A tyrosine on one strand of the target, a CENP-V/GFA domain-containing protein, lies in the middle of the binding site, with a helical leucine and phenylalanine nearby and charged residues around them. The binder is a helical miniprotein of 81 residues. All structures and binding changes here come from a computer model, and none are measured.

Target sequence: MKGQCLCGKTHFEAEILNSDVHVCHCTMCRIHTSGVIMTLDIVPKSLNFTANSALKIYDSSEWGERGFCSECGTSLFWRMKNNEYCNVNVFALDLPETDLHLDSEIYIDHKPEFYAFKNHTKQMTEAEVLQLFNENE

Starting binder: MNAKAKEVLRKMLKMLEEADVKTPEDLDRAMKRILRMVRRALRGDESLSAEEVKGFVYSTLISGSATKEKVMAKIRELISQ

The two are predicted to dock like this:
Amino acid sequence: MKGQCLCGKTHFEAEILNSDVHVCHCTMCRIHTSGVIMTLDIVPKSLNFTANSALKIYDSSEWGERGFCSECGTSLFWRMKNNEYCNVNVFALDLPETDLHLDSEIYIDHKPEFYAFKNHTKQMTEAEVLQLFNENE
Amino acid sequence: MNAKAKEVLRKMLKMLEEADVKTPEDLDRAMKRILRMVRRALRGDESLSAEEVKGFVYSTLISGSATKEKVMAKIRELISQ
């Protein structure tokens, strides 16, 4: 699966795990994108940048980092620093939208009241997400 | 898919076969047990195969459309790679 940023200076390849579109409502995602981010899950090490001169990686939290194009600002990926999980901006991928479905919404407890999706989704709070990724104690 | 990852996938399949999954919450509990096993079995394994197995388990736990049958079918597919 091939993808690129808005201006075309950043190109990547990735292997998608499925066609389930996930939405993140966390404050960082909303600030970073001025909306919600919609993502597909990928095999973490399958993410390969074939043109990267404008790629920047922002160390956004203790356990995660975000990649974006510094020329056009396109948000491209979020990944765990331990490489156990990675997702990519679904709209940066060159794939048919007819194969996609909106499947889940995470950080639902951070969603502002003024919008909602009509889709039937699995919804996870911040606590549920953190338990999933941090239960290994 | 390397031999170690295939062995882990077969163990995942057996765990799902034995799980009494009637609701999405049952699947979630079964997959959380599987995640703990996978983390232990693949600790320190940086191969593409190990990362694909871990990514699959995380993606399944986030999924709103996963079923026991779909997960088992995907595991069988991965084993055949």

Binder helix 3 lies across the site, helped by helix 2 and the loop after helix 3. Below, mutated positions belong to the binder, and the residues they contact belong to the target.

Step 1 makes E52H, G55S and L61I in helix 3. E52 rests on V43 near the like-charged E15, G55 grazes L17 and E84, and L61 touches L132 and hydrogen-bonds to K122 through its backbone. The variant is expected to be a stronger binder and becomes the current lead. H52 and I61 keep those contacts, minus the E15 repulsion, while S55 meets P44 and the binder's I62 reaches L132. Charge relief and closer packing may both contribute.

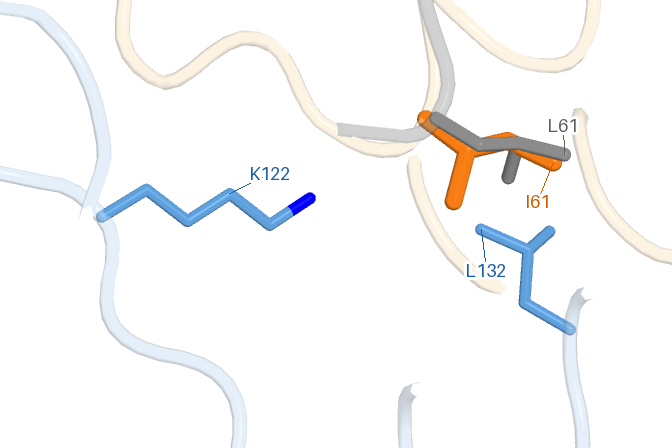
L61I beside target K122 and L132, with the old side chain gray, the new one orange and target residues blue. Dashes in these pictures mark polar contacts in a single prediction; the text follows the consensus of the predictions, so the two can differ.

Step 2 combines R36E in helix 2 with K54P and Y58L in helix 3. R36 brushes E137, K54 forms a salt bridge with E84, and Y58 hydrogen-bonds to E84 amid Y85, L132 and F133. This design scores far below the lead and has no reliable placement. Proline probably disrupts the helix, and leucine lacks tyrosine's reach and hydroxyl.

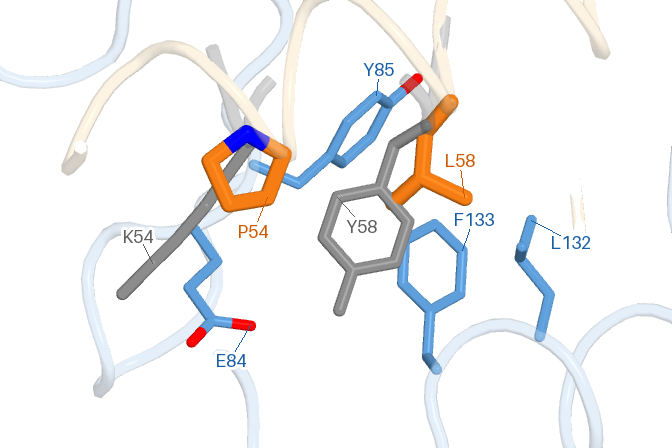
Y58L and K54P, overlaid on the lead's pose, with target E84, Y85, L132 and F133.

Step 3 is E51L alone, replacing a helix 3 glutamate that forms a salt bridge with K45 and hydrogen-bonds to its backbone. The mutation is computed to be favorable and joins the lead. L51 lies against K45, N83 and E84, and the backbone of binder I62 bonds to S104, although binder E46 releases K45. Nonpolar packing near the acidic E84 seems worth more than the salt bridge.

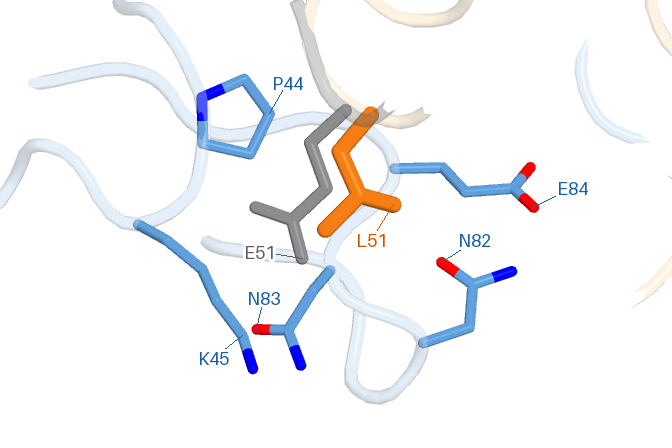
E51L among target P44, K45, N82, N83 and E84.

Step 4 pairs R39D with I62N. R39, in helix 2, bonds to the backbone of L132 and N134 and touches E135; I62, ending helix 3, nestles against H22, Y85 and L132. The pair ranks far lower, and the model cannot settle on a complex. Aspartate cannot donate arginine's hydrogen bonds, and asparagine likely suits the greasy patch poorly.

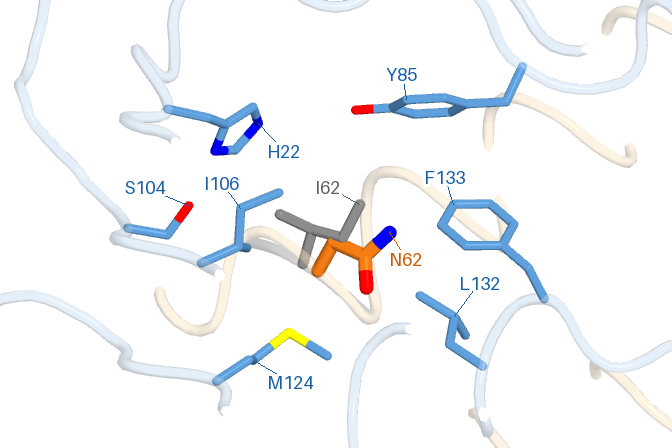
I62N, overlaid on the lead's pose, with target H22, Y85 and L132.

In step 5, R36M and L48V replace side chains resting on E137 and, from helix 3, on K45. The result ranks about level, so the lead stays. M36 finds no lasting partner and V48 only skims K45, suggesting that neither original contact matters much.

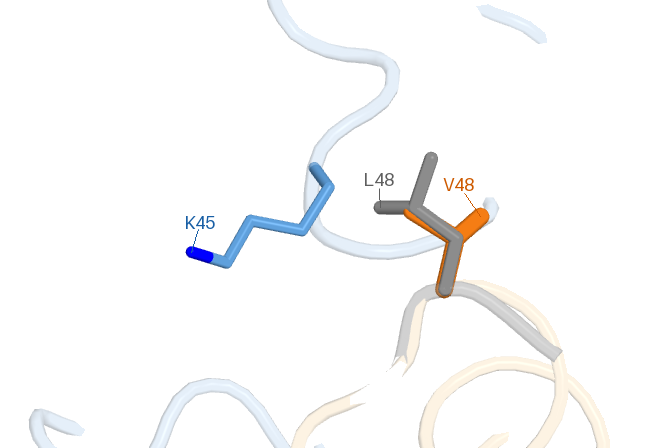
L48V next to target K45.

Step 6 removes hydroxyls with Y58F and S63A. Y58 bonds to E84, and the loop residue S63 bonds to D20 and D103. The variant is far inferior by the score. F58 retains only L132 and F133, and A63 hardly reaches its neighbors. Lost hydrogen bonds to these acids are the likely cost, though their shares cannot be separated.

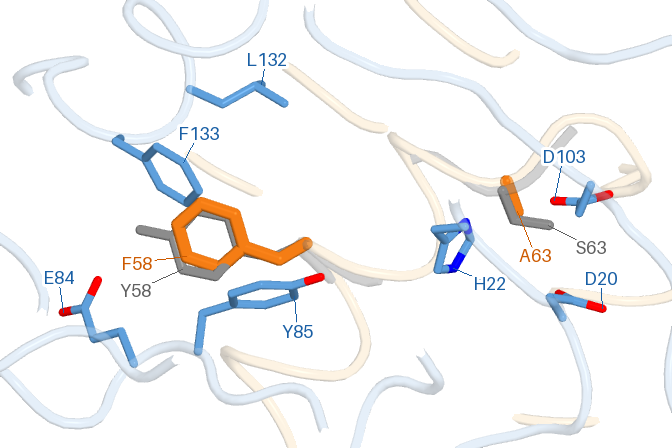
Y58F and S63A with target D20, E84, Y85, D103, L132 and F133.

Step 7 tries L51D and S59Q in helix 3, where L51 covers K45, N83 and E84, and S59 hydrogen-bonds to N18 and D41. A much weaker binder is expected, with no dependable pose. Aspartate would bring negative charge near E84, and glutamine may be too long for serine's niche.

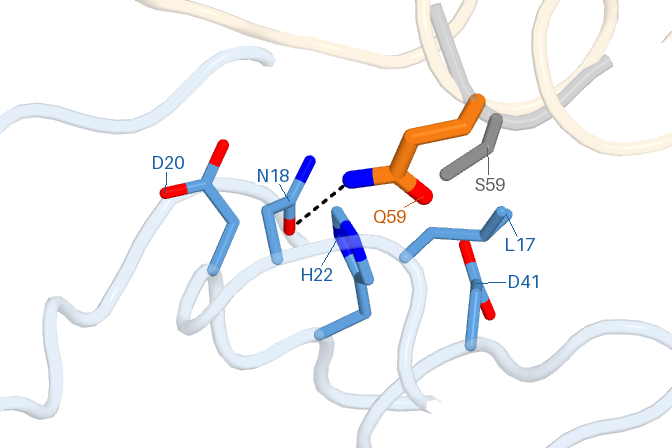
S59Q near target N18, D20 and D41.

Step 8 combines R36E, at the E137 contact, with I62L, against H22, Y85 and L132. The score is essentially unchanged, and the lead is kept. E36 has no steady partner, while L62 trades H22 for M124 and keeps its backbone bond to S104. A similar aliphatic side chain apparently fits, and R36E now looks an unlikely culprit in step 2.

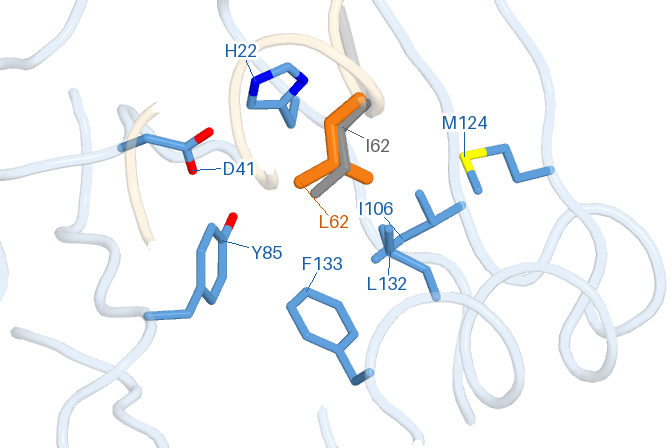
I62L among target H22, Y85, M124 and L132.

Step 9 makes H52E and I61R, at positions touching V43 and L132 respectively. It scores below the lead. Both new residues keep their predecessors' contacts, but the salt bridge from binder D28, in helix 2, to K122 disappears, as does the I62 bond to S104. Arginine may compete with K122 for D28, and E52 returns an acid to the vicinity of E15.

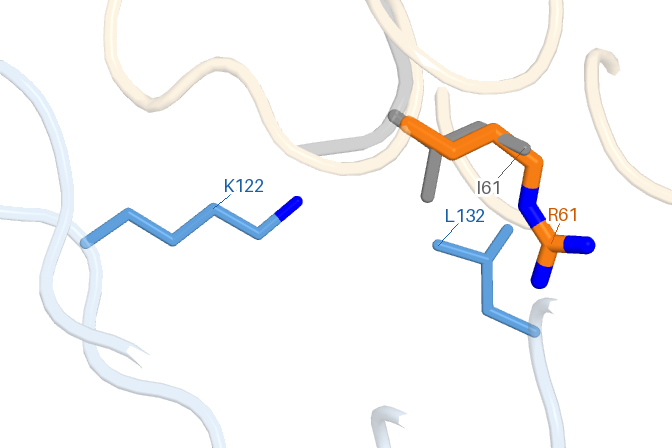
I61R beside target K122 and L132.

Step 10 is E18D in helix 1, where the glutamate has no regular target contact. The mutation is computed to be neutral and is not adopted. The aspartate also stays clear of the target.

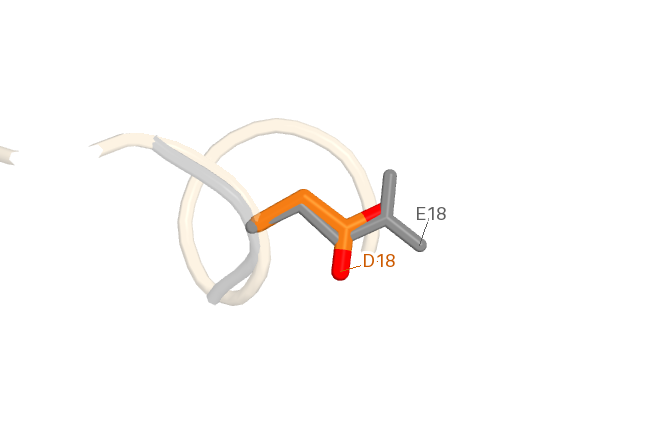
E18D, with no target residue close enough to draw.

Step 11 brings F56M, S59R and I62F to helix 3. F56 grazes L17, S59 bonds to N18 and D41, and I62 sits against H22, Y85 and L132. The design ranks far lower, without a trustworthy pose. Extra bulk at 59 and 62 may keep the helix from seating.

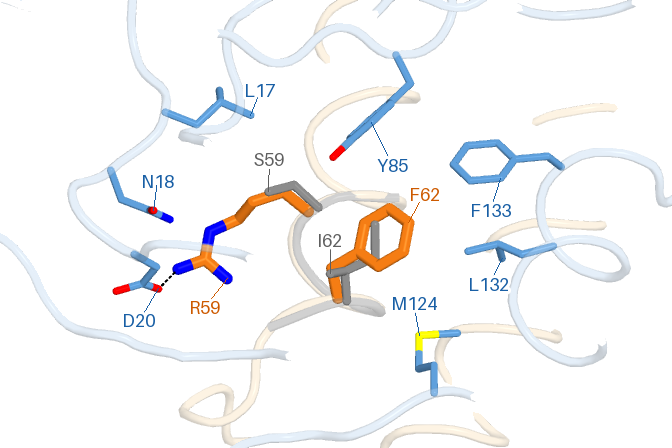
I62F and S59R with target N18, D20, Y85, M124 and L132.

Step 12 introduces L51E, S55D and K74E. L51 contacts K45, N83 and E84, S55 touches P44, and K74 in helix 4 just reaches L17. The set is computed to be strongly unfavorable, and its placement is uncertain. Added acids plausibly repel this already acidic surface. Earlier designs docked with E51, so that reversion is probably not the whole cause.

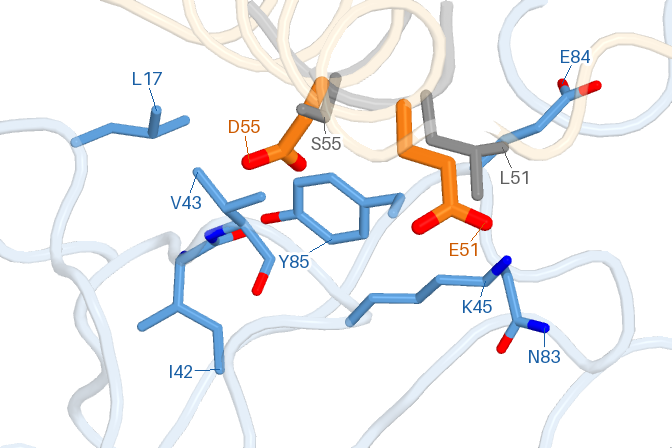
S55D and L51E near target L17, V43, K45, N83 and E84.

Step 13 applies I62R and S63N to the residues facing H22, Y85 and L132, and D20 and D103, respectively. The variant is inferior by the score. R62 gains a salt bridge with D41 and a hydrogen bond to Y85 but leaves L132, and N63 holds only D20. Binder Y58 also loses Y85 and L132, so the new polar links seem not to repay the disturbed packing.

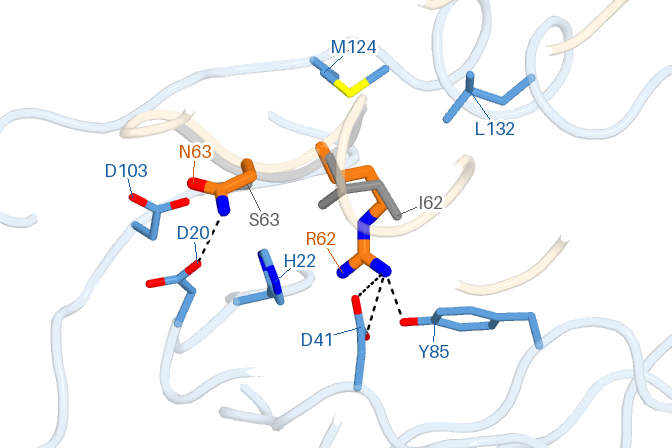
I62R and S63N with target D20, H22, D41, Y85 and D103.

Step 14 tests R39W and L51F, replacing the arginine bonded to the L132 and N134 backbone and the leucine against K45, N83 and E84. It scores far below the lead, with no convincing docking. Tryptophan is unlikely to reproduce arginine's bonds, and phenylalanine may crowd its site.

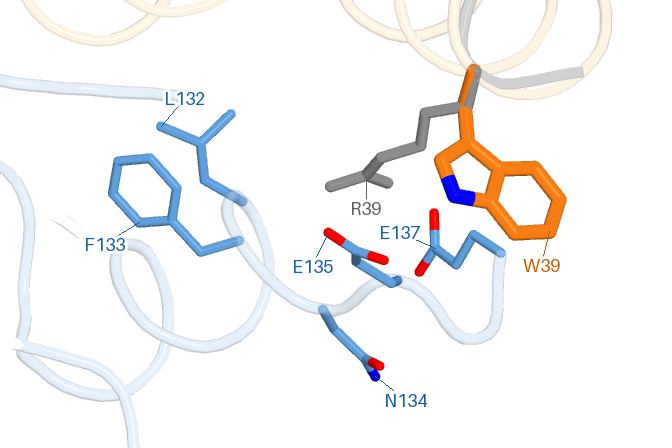
R39W, overlaid on the lead's pose, with target L132, N134 and E135.

Step 15 makes R39V, I62Y and G64K. R39 holds the L132 and N134 backbone, I62 meets H22, Y85 and L132, and the loop residue G64 bonds to D103 through its backbone. This is expected to be a much weaker binder. Y62 extends to I106 and M124, and K64 spreads along H120, T121 and K122, but V39 makes no backbone bonds and binder Y58 lets go of E84. The added packing apparently cannot replace those anchors.

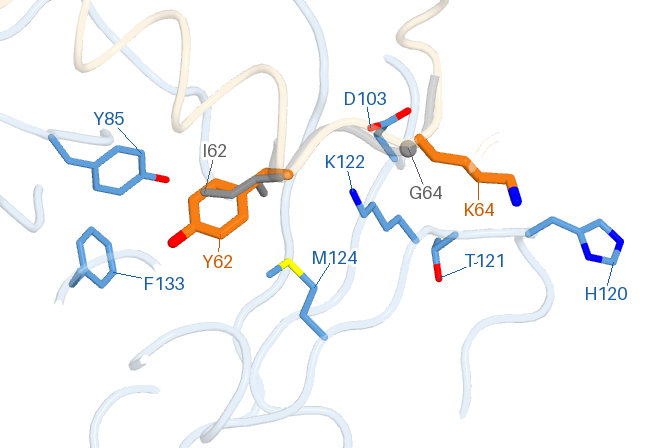
I62Y and G64K with target Y85, D103, H120, K122 and M124.

Step 16 pairs L48A, at the K45 contact, with V71T in helix 4, which has no steady target partner. The design ranks far higher and becomes the current lead. A48 still touches K45 and T71 remains out of contact, so the contacts do not explain the gain, and neither mutation can be credited alone.

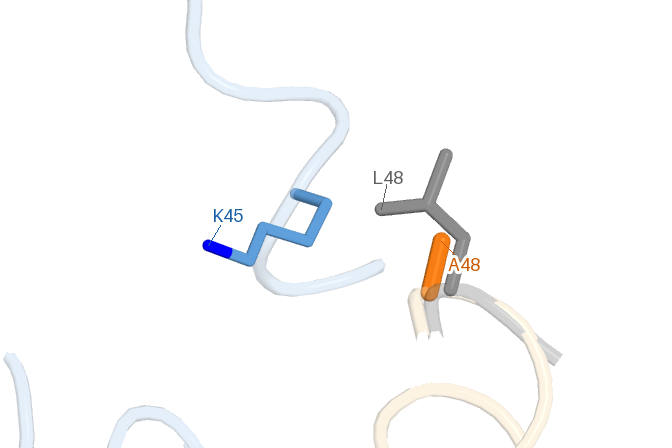
L48A next to target K45.

Step 17 is Y58W alone, replacing the tyrosine that bonds to E84 and lies against Y85, L132 and F133. It scores below the lead and is dropped. W58 keeps the hydrophobic partners and adds M80, but loses E84, which turns to binder R39 and S55. R39 gives up N134, and I62 leaves L132. The larger ring seems to unsettle an arrangement that suits tyrosine.

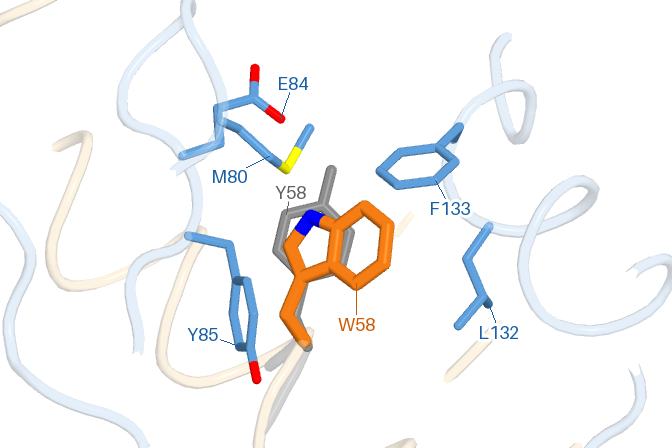
Y58W among target M80, E84, Y85, L132 and F133.

The best design comes from step 16 and carries L48A, E51L, E52H, G55S, L61I and V71T. It ranks far above the start, with a confidently predicted interface.

Final binder: MNAKAKEVLRKMLKMLEEADVKTPEDLDRAMKRILRMVRRALRGDESASALHVKSFVYSTIISGSATKEKTMAKIRELISQ

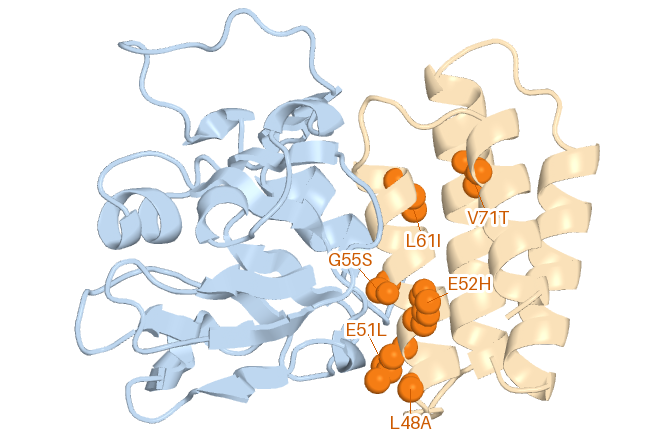
The final complex, with the target pale blue, the binder pale orange and side chains that differ from the start as orange spheres.

The predictions favor a binder that covers the target's Y85, L132 and F133 with tyrosine at 58, bonded to E84, and isoleucine or leucine at 62, supported by isoleucine at 61. Leucine at 51 is preferred to glutamate beside K45 and E84. Around this core, the favored design uses serines at 59 and 63 for N18, D41 and D20, R39 for the backbone near L132, K54 for E84 and D28 for K122. It also has small residues at 48 and 55, histidine at 52 and threonine at 71, while 18 and 36 appear tolerant.

The predictions argue against tryptophan at 58. Less certainly, since these mutations came in groups, they disfavor added acids or proline along helix 3, bulk at 59, aromatic or polar side chains at 62, and losing R39 or the hydroxyls at 58 and 63.